Mutational analysis of a minibinder against a Flavobacterium DUF4468 domain-containing protein

The target was a DUF4468 domain-containing protein from Flavobacterium, with this sequence: MLPKINLMKNLFLILFALFTAYCNAQKISEDHIDEFTKNHVKRTDWEGLTFEMKAVTSYRFSKIDNQYFIQLKIMLGDVYFSINENDELMLKLINEEIVTLKNIKYTTTCVGCGSTGFNGSQSQGINVSYNISNEQYQLLTQNTISKIRIYTSKNYIDLEIKKKKADILQKALKLLE

The starting minibinder had this sequence: SSLREQVYELVDYADERSMRIAARLLREVAEDVRADPRLQRQTLKAADFIERHPEDMSGKLALVEIIVSLIRYIRRNGQ

All structures and binding effects described here were computed, and none was measured.

The first mutant combined I21Q and D32L. Binder Ile21 had rested on target Ala17, while Asp32 had touched target Asn6 and hydrogen-bonded to Asn10 and the Leu7 backbone. Predicted binding showed a loss relative to the starting design, which remained the template, the best design so far. No reliable pose emerged, but leucine could not have supplied the aspartate's side-chain hydrogen bonds.

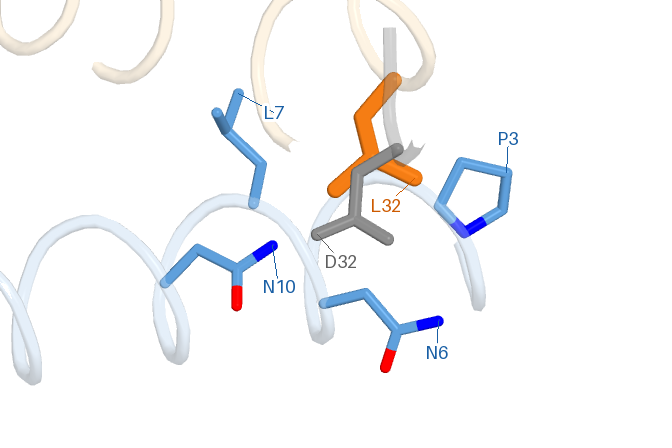
D32L beside target Pro3, Asn6, Leu7 and Asn10, with the old side chain gray, the new one orange and target residues blue. Each close-up shows one of several predicted models, with close polar atoms joined by dashes; the text goes by what most predictions agree on, which may be fewer bonds.

L25W and V33M replaced a leucine lying against target Leu13 and Ile14 and a valine against target Leu7. The binder bearing them was predicted to engage the target less tightly than the template. Its placement was uncertain, so crowding by the larger side chains was only a possibility.

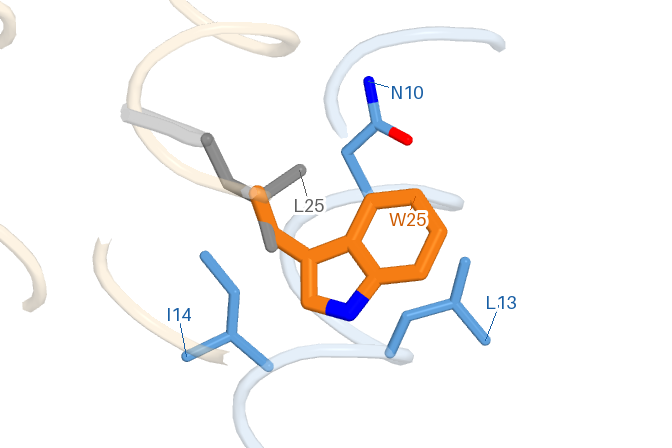
L25W beside target Asn10, Leu13 and Ile14.

The next mutant carried H53N, M57Q and I74M. His53 had grazed target Asn119 and Gly120, Met57 had contacted target Phe51, Val56 and Met75, and Ile74 had met target Leu7. Modelled binding improved greatly, and this mutant became the template. Gln57 lay against target Gly48, Phe51 and Val56 and hydrogen-bonded to target Ser58 and the Thr50 and Thr57 backbones. Met74 reached target Leu7, Met8 and Leu11, while Asn53 stayed peripheral. The glutamine amide plausibly satisfied polar strand groups that methionine could not, though no mutation was tested alone.

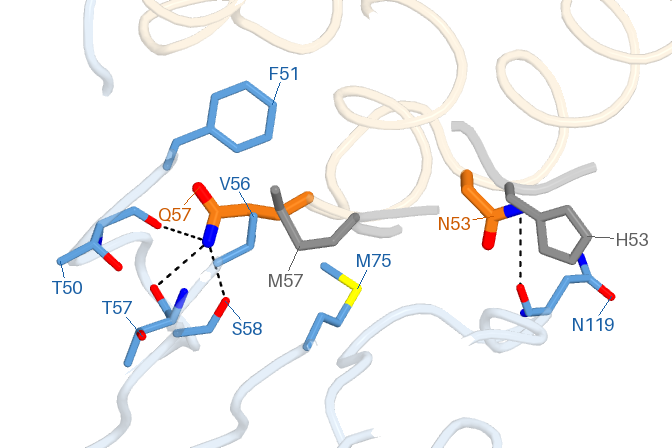
M57Q and H53N with target Thr50, Phe51, Val56, Thr57, Ser58, Met75 and Asn119.

L25I and S58L altered the leucine on target Leu13 and Ile14 and a serine beside target Met75. Predicted affinity stood far below the template's. Both positions kept their partners, with Ile25 adding target Asn10 and Leu58 adding target Ser121. However, binder Leu61 left target Met75, and binder Asp15 lost its hydrogen bond to the target Tyr22 backbone, suggesting a disturbed fit.

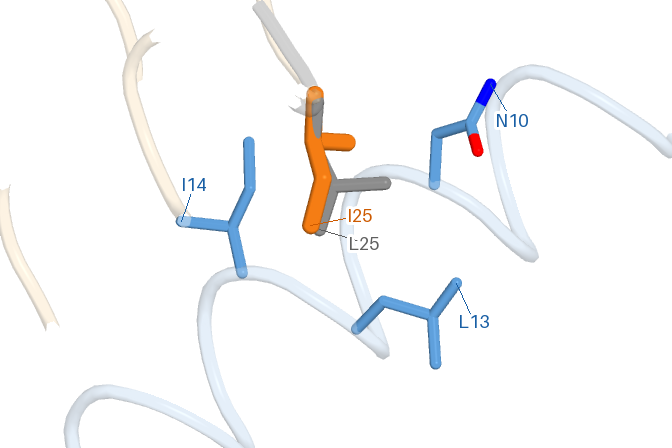
L25I beside target Asn10, Leu13 and Ile14.

V7A and L10I changed a valine without lasting target contact and a leucine that only brushed target Leu15, Leu18 and Phe19. The pair was predicted to make the binder more potent and was carried forward. Ala7 stayed clear of the target, while Ile10 settled against target Leu15 and Leu18. Its branched shape may have fitted this hydrophobic helix better, although V7A could also have contributed.

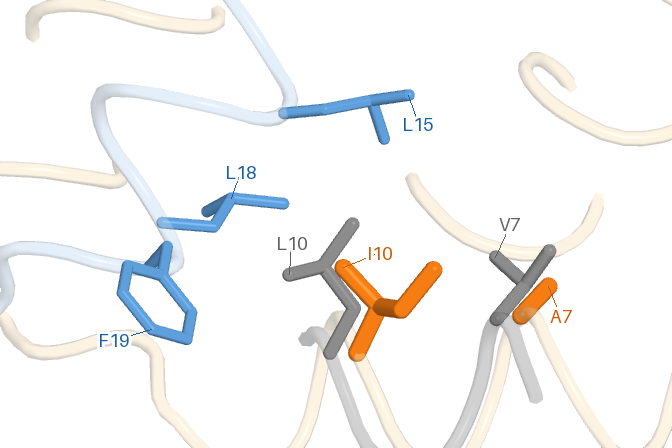
L10I and V7A with target Leu15, Leu18 and Phe19.

R52Y and D56T replaced an arginine with no stable target partner and an aspartate hydrogen-bonded to the target loop at Ser115, Thr116 and Gly117. With these mutations, affinity was expected to decrease. Tyr52 found no partner either, and Thr56 only skimmed target Thr116, so the missing hydrogen bonds were a likely cause.

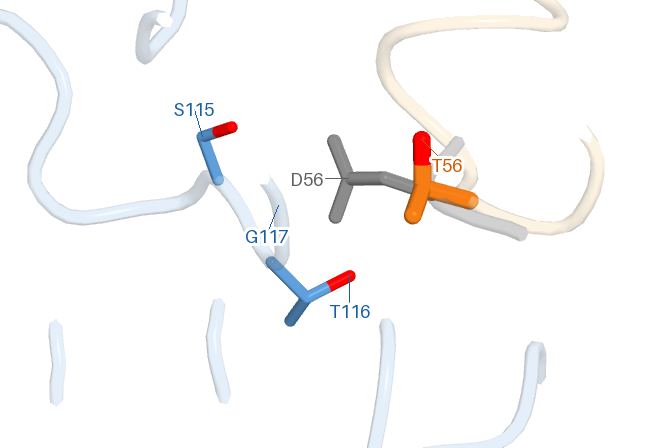
D56T beside target Ser115, Thr116 and Gly117.

I21R, L26E and V64Y affected residues that had touched target Ala17, Ile14 and Phe51, respectively. The computed result was a large loss of binding. Arg21 and Tyr64 kept those partners, but Glu26 hardly reached target Ile14, and binder Arg4 and Tyr8 left target Met53. Charges facing a nonpolar helix and extra bulk at position 64 could each have been responsible.

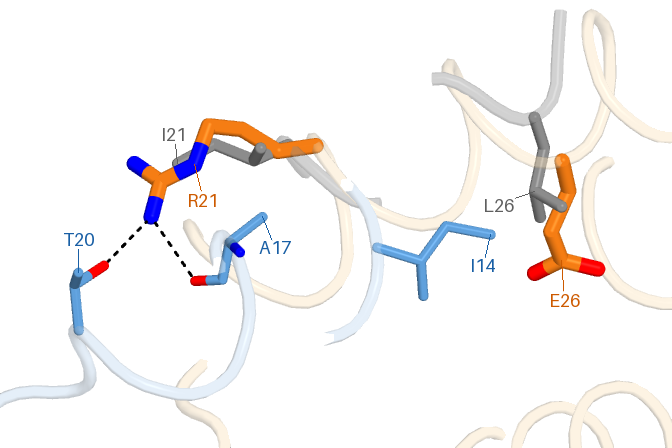
I21R and L26E beside target Ile14, Ala17 and Thr20.

E5M and V64W replaced a glutamate grazing target Met53 and the valine on target Phe51. This binder was predicted to hold the target far less tightly than the template did. Met5 made no lasting contact, and Trp64 lay on target Met53 instead of Phe51. Binder Gln57 also lost target Phe51, suggesting that the large indole disrupted packing around that ring.

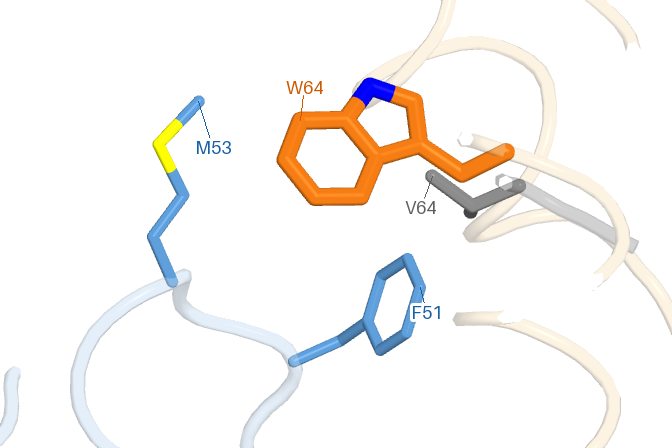
V64W beside target Phe51 and Met53.

K60Q, L61N and I67V came next. Lys60 had lain on target Phe51 near the like-charged Lys165, Leu61 had contacted target Phe51, Val56 and Met75, and Ile67 had brushed target Ile14, Leu15 and Leu18. Computed binding deteriorated sharply. Without a dependable pose, contacts could not explain this, although polar asparagine seemed ill suited to Leu61's hydrophobic site.

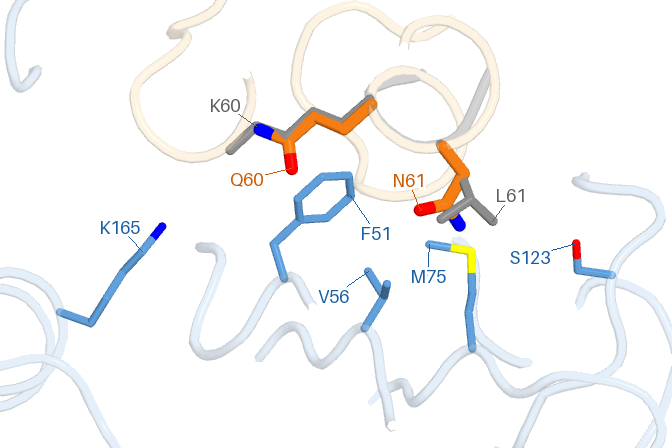
L61N and K60Q, laid onto the template's pose, with target Phe51, Val56, Met75, Ser123 and Lys165.

K60L and N77D changed the same lysine on target Phe51 and an asparagine whose backbone hydrogen-bonded to target Lys4. Predicted affinity fell below the template's. Leu60 retained target Phe51, but Asp77 scarcely reached target Lys4, and binder Asp56 lost hydrogen bonds to target Ser115 and the Thr116 backbone. These losses apparently outweighed any relief of charge repulsion.

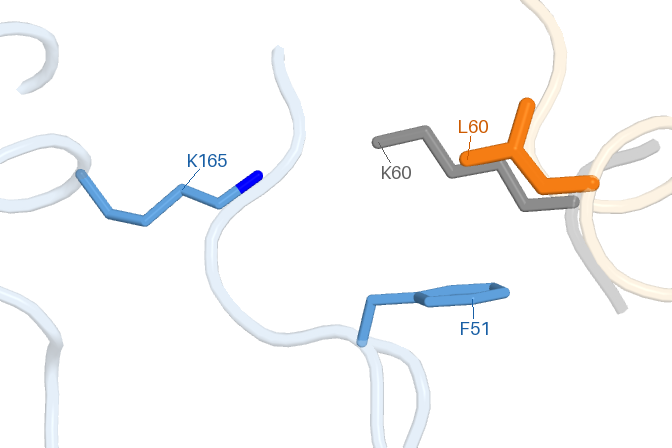
K60L beside target Phe51 and Lys165.

I10L, Q57M and M74I restored starting residues. Ile10 had contacted target Leu15 and Leu18, Gln57 had hydrogen-bonded to the target strands, and Met74 had touched target Leu7 and Met8. The reversions were predicted to leave the binder far less potent. Leu10 added target Phe19, but Met57 made no hydrogen bonds and Ile74 kept only target Leu7. This supported the value of the three replaced residues as a group.

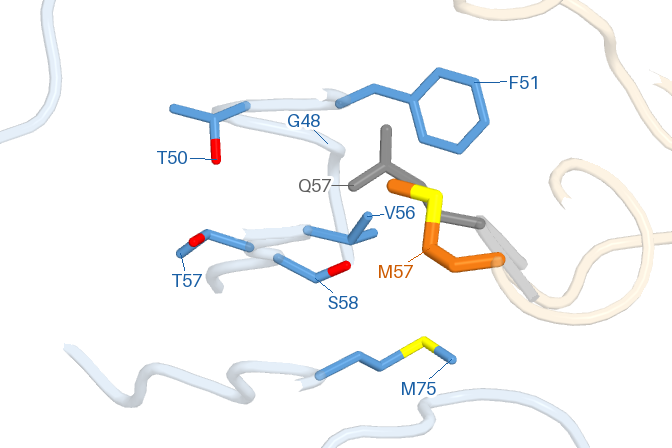
Q57M with target Gly48, Thr50, Phe51, Val56, Thr57, Ser58 and Met75.

R34V, N53T and K60W replaced an arginine grazing target Pro3, an asparagine grazing target Gly117 and Phe118, and the lysine on target Phe51. Affinity was expected to drop steeply. No trustworthy pose was obtained, leaving the cause unresolved.

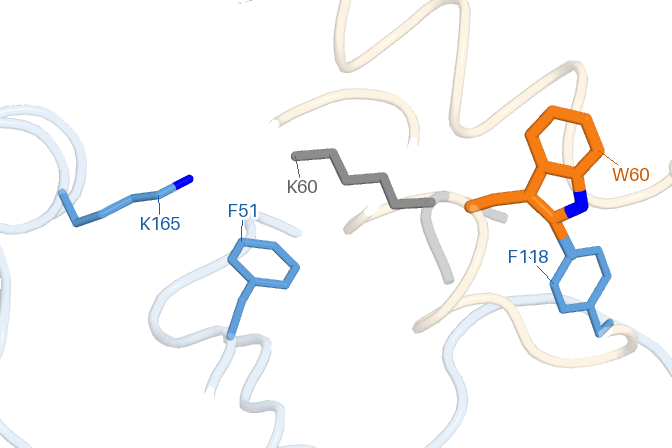
K60W beside target Phe51, Phe118 and Lys165.

L26Y, R52G and D56H changed the leucine on target Ile14, the arginine lacking a target partner and the aspartate bonded to the target's Ser115–Gly117 loop. Modelled binding showed a loss against the template. Tyr26 kept target Ile14, Gly52 brushed target Phe118, and His56 touched target Thr116 and Gly117, hydrogen-bonding to the former. The contacts gave no clear explanation, though glycine may have destabilized the binder's third helix.

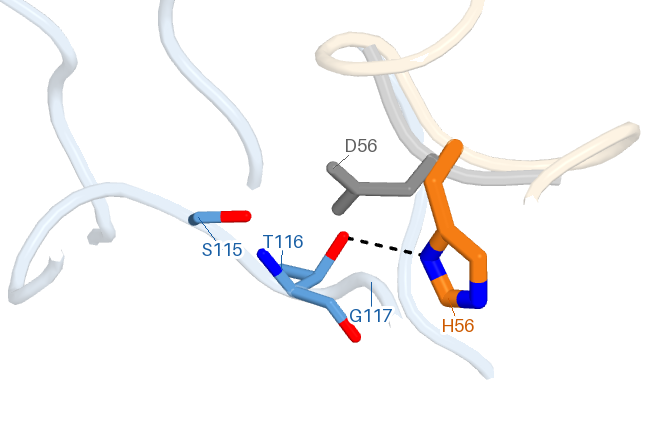
D56H beside target Ser115, Thr116 and Gly117.

S18F, R34D and Q79E replaced a serine against target Leu18 and residues lightly touching target Pro3 and Lys4, respectively. The mutant was predicted to bind less tightly than the template. Phe18 spread over target Ile14, Ala17 and Leu18, Glu79 met target Lys4, and Asp34 had no stable partner. Binder Leu63 lost target Leu18, Leu61 lost target Phe51, and Asp32 lost its bond to target Asn10, so the new contacts may have displaced better ones.

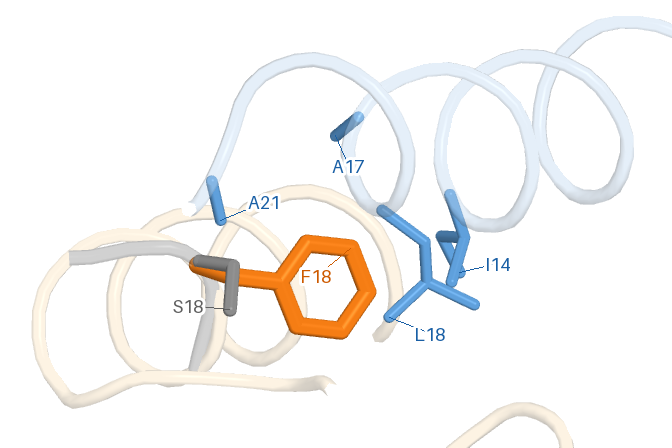
S18F beside target Ile14, Ala17, Leu18 and Ala21.

Y13D, V29A and I50V altered a tyrosine grazing target Ala21, a valine on target Leu7 and Asn10, and an isoleucine without persistent target contact. Predicted binding held roughly steady, and the template was retained. Asp13 formed salt bridges with target Lys164 and Lys165, Ala29 only brushed the valine's former partners, and Val50 remained unengaged. An electrostatic gain may have offset a packing loss.

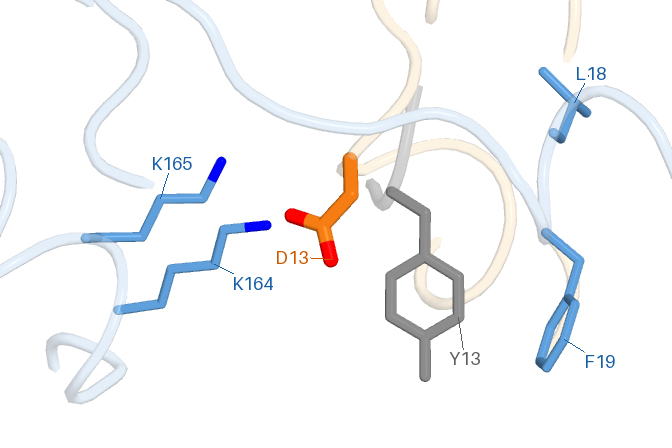
Y13D with target Leu18, Phe19, Lys164 and Lys165.

Y13Q and D56H again changed the tyrosine near target Ala21 and the aspartate on the target's Ser115–Gly117 loop. Predicted affinity stood above the template's, and both mutations were kept. Gln13 lightly touched target Leu18, Phe19 and Ala21, while His56 rested on target Thr116 and Gly117 and hydrogen-bonded to Thr116. Binder Asn53 gained target Gly117, and binder Ser58 exchanged target Met75 for a hydrogen bond to the Thr116 backbone. The loop may thus have been better seated, and the earlier loss with D56H may have reflected its companion mutations.

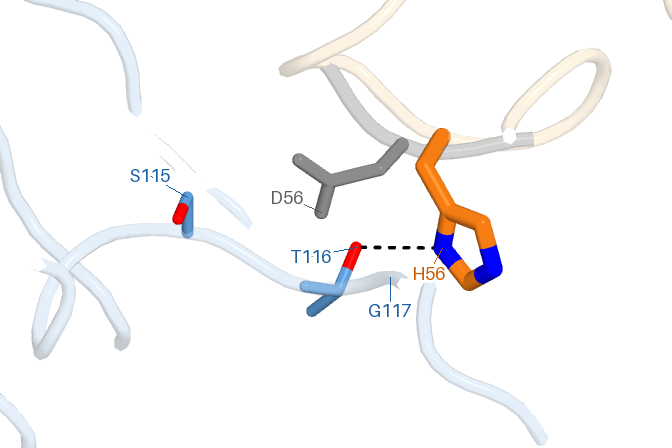
D56H with target Ser115, Thr116 and Gly117.

Q13V and K60T replaced that glutamine, near target Leu18, Phe19 and Ala21, and the lysine on target Phe51. The pair was predicted to render the binder much less potent. No reliable pose was available to explain this, though both new residues were β-branched and may have weakened their helices.

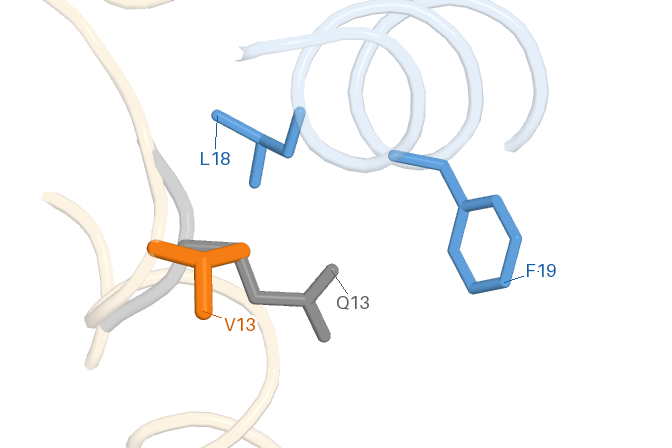
Q13V, laid onto the template's pose, with target Leu18 and Phe19.

The best design carried V7A, L10I, Y13Q, H53N, D56H, M57Q and I74M and was predicted to bind far better than the starting design. Its sequence was: SSLREQAYEIVDQADERSMRIAARLLREVAEDVRADPRLQRQTLKAADFIERNPEHQSGKLALVEIIVSLIRYMRRNGQ

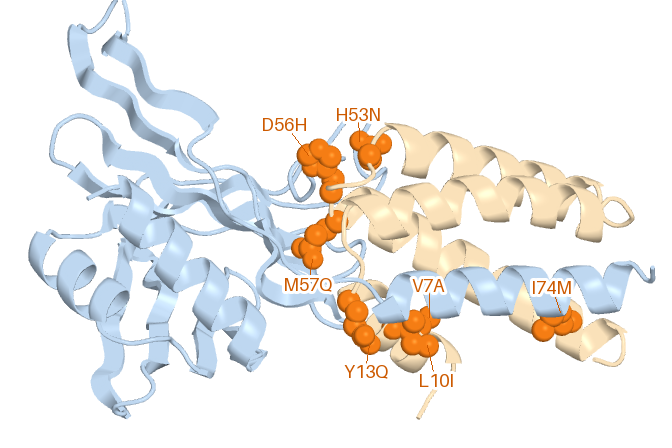
The final complex, with the target pale blue, the binder pale orange and side chains differing from the start as orange spheres.

Overall, the predictions favored aliphatic side chains along the target's hydrophobic Leu7–Leu18 helix, notably binder Ile10, Ile21, Leu25, Leu26 and Met74, with Asp32 hydrogen-bonding near its start. Around target Phe51, they favored binder Gln57 for hydrogen bonds to the strands, supported by packing from Tyr8, Lys60, Leu61 and a compact Val64. The target's Thr116 loop appeared to suit histidine or aspartate at binder position 56, and binder Glu9 and Asp12 supplied acidic partners for the target's Lys162 and Lys165 patch.

Because mutations always came in groups, individual effects remained inferences. Within that limit, the predictions disfavored replacing binder Lys60, introducing aromatic bulk at positions 18, 25, 26 or 64, placing polar or charged residues at 21, 26 or 61, and removing the hydrogen-bonding side chains at 32 and 57.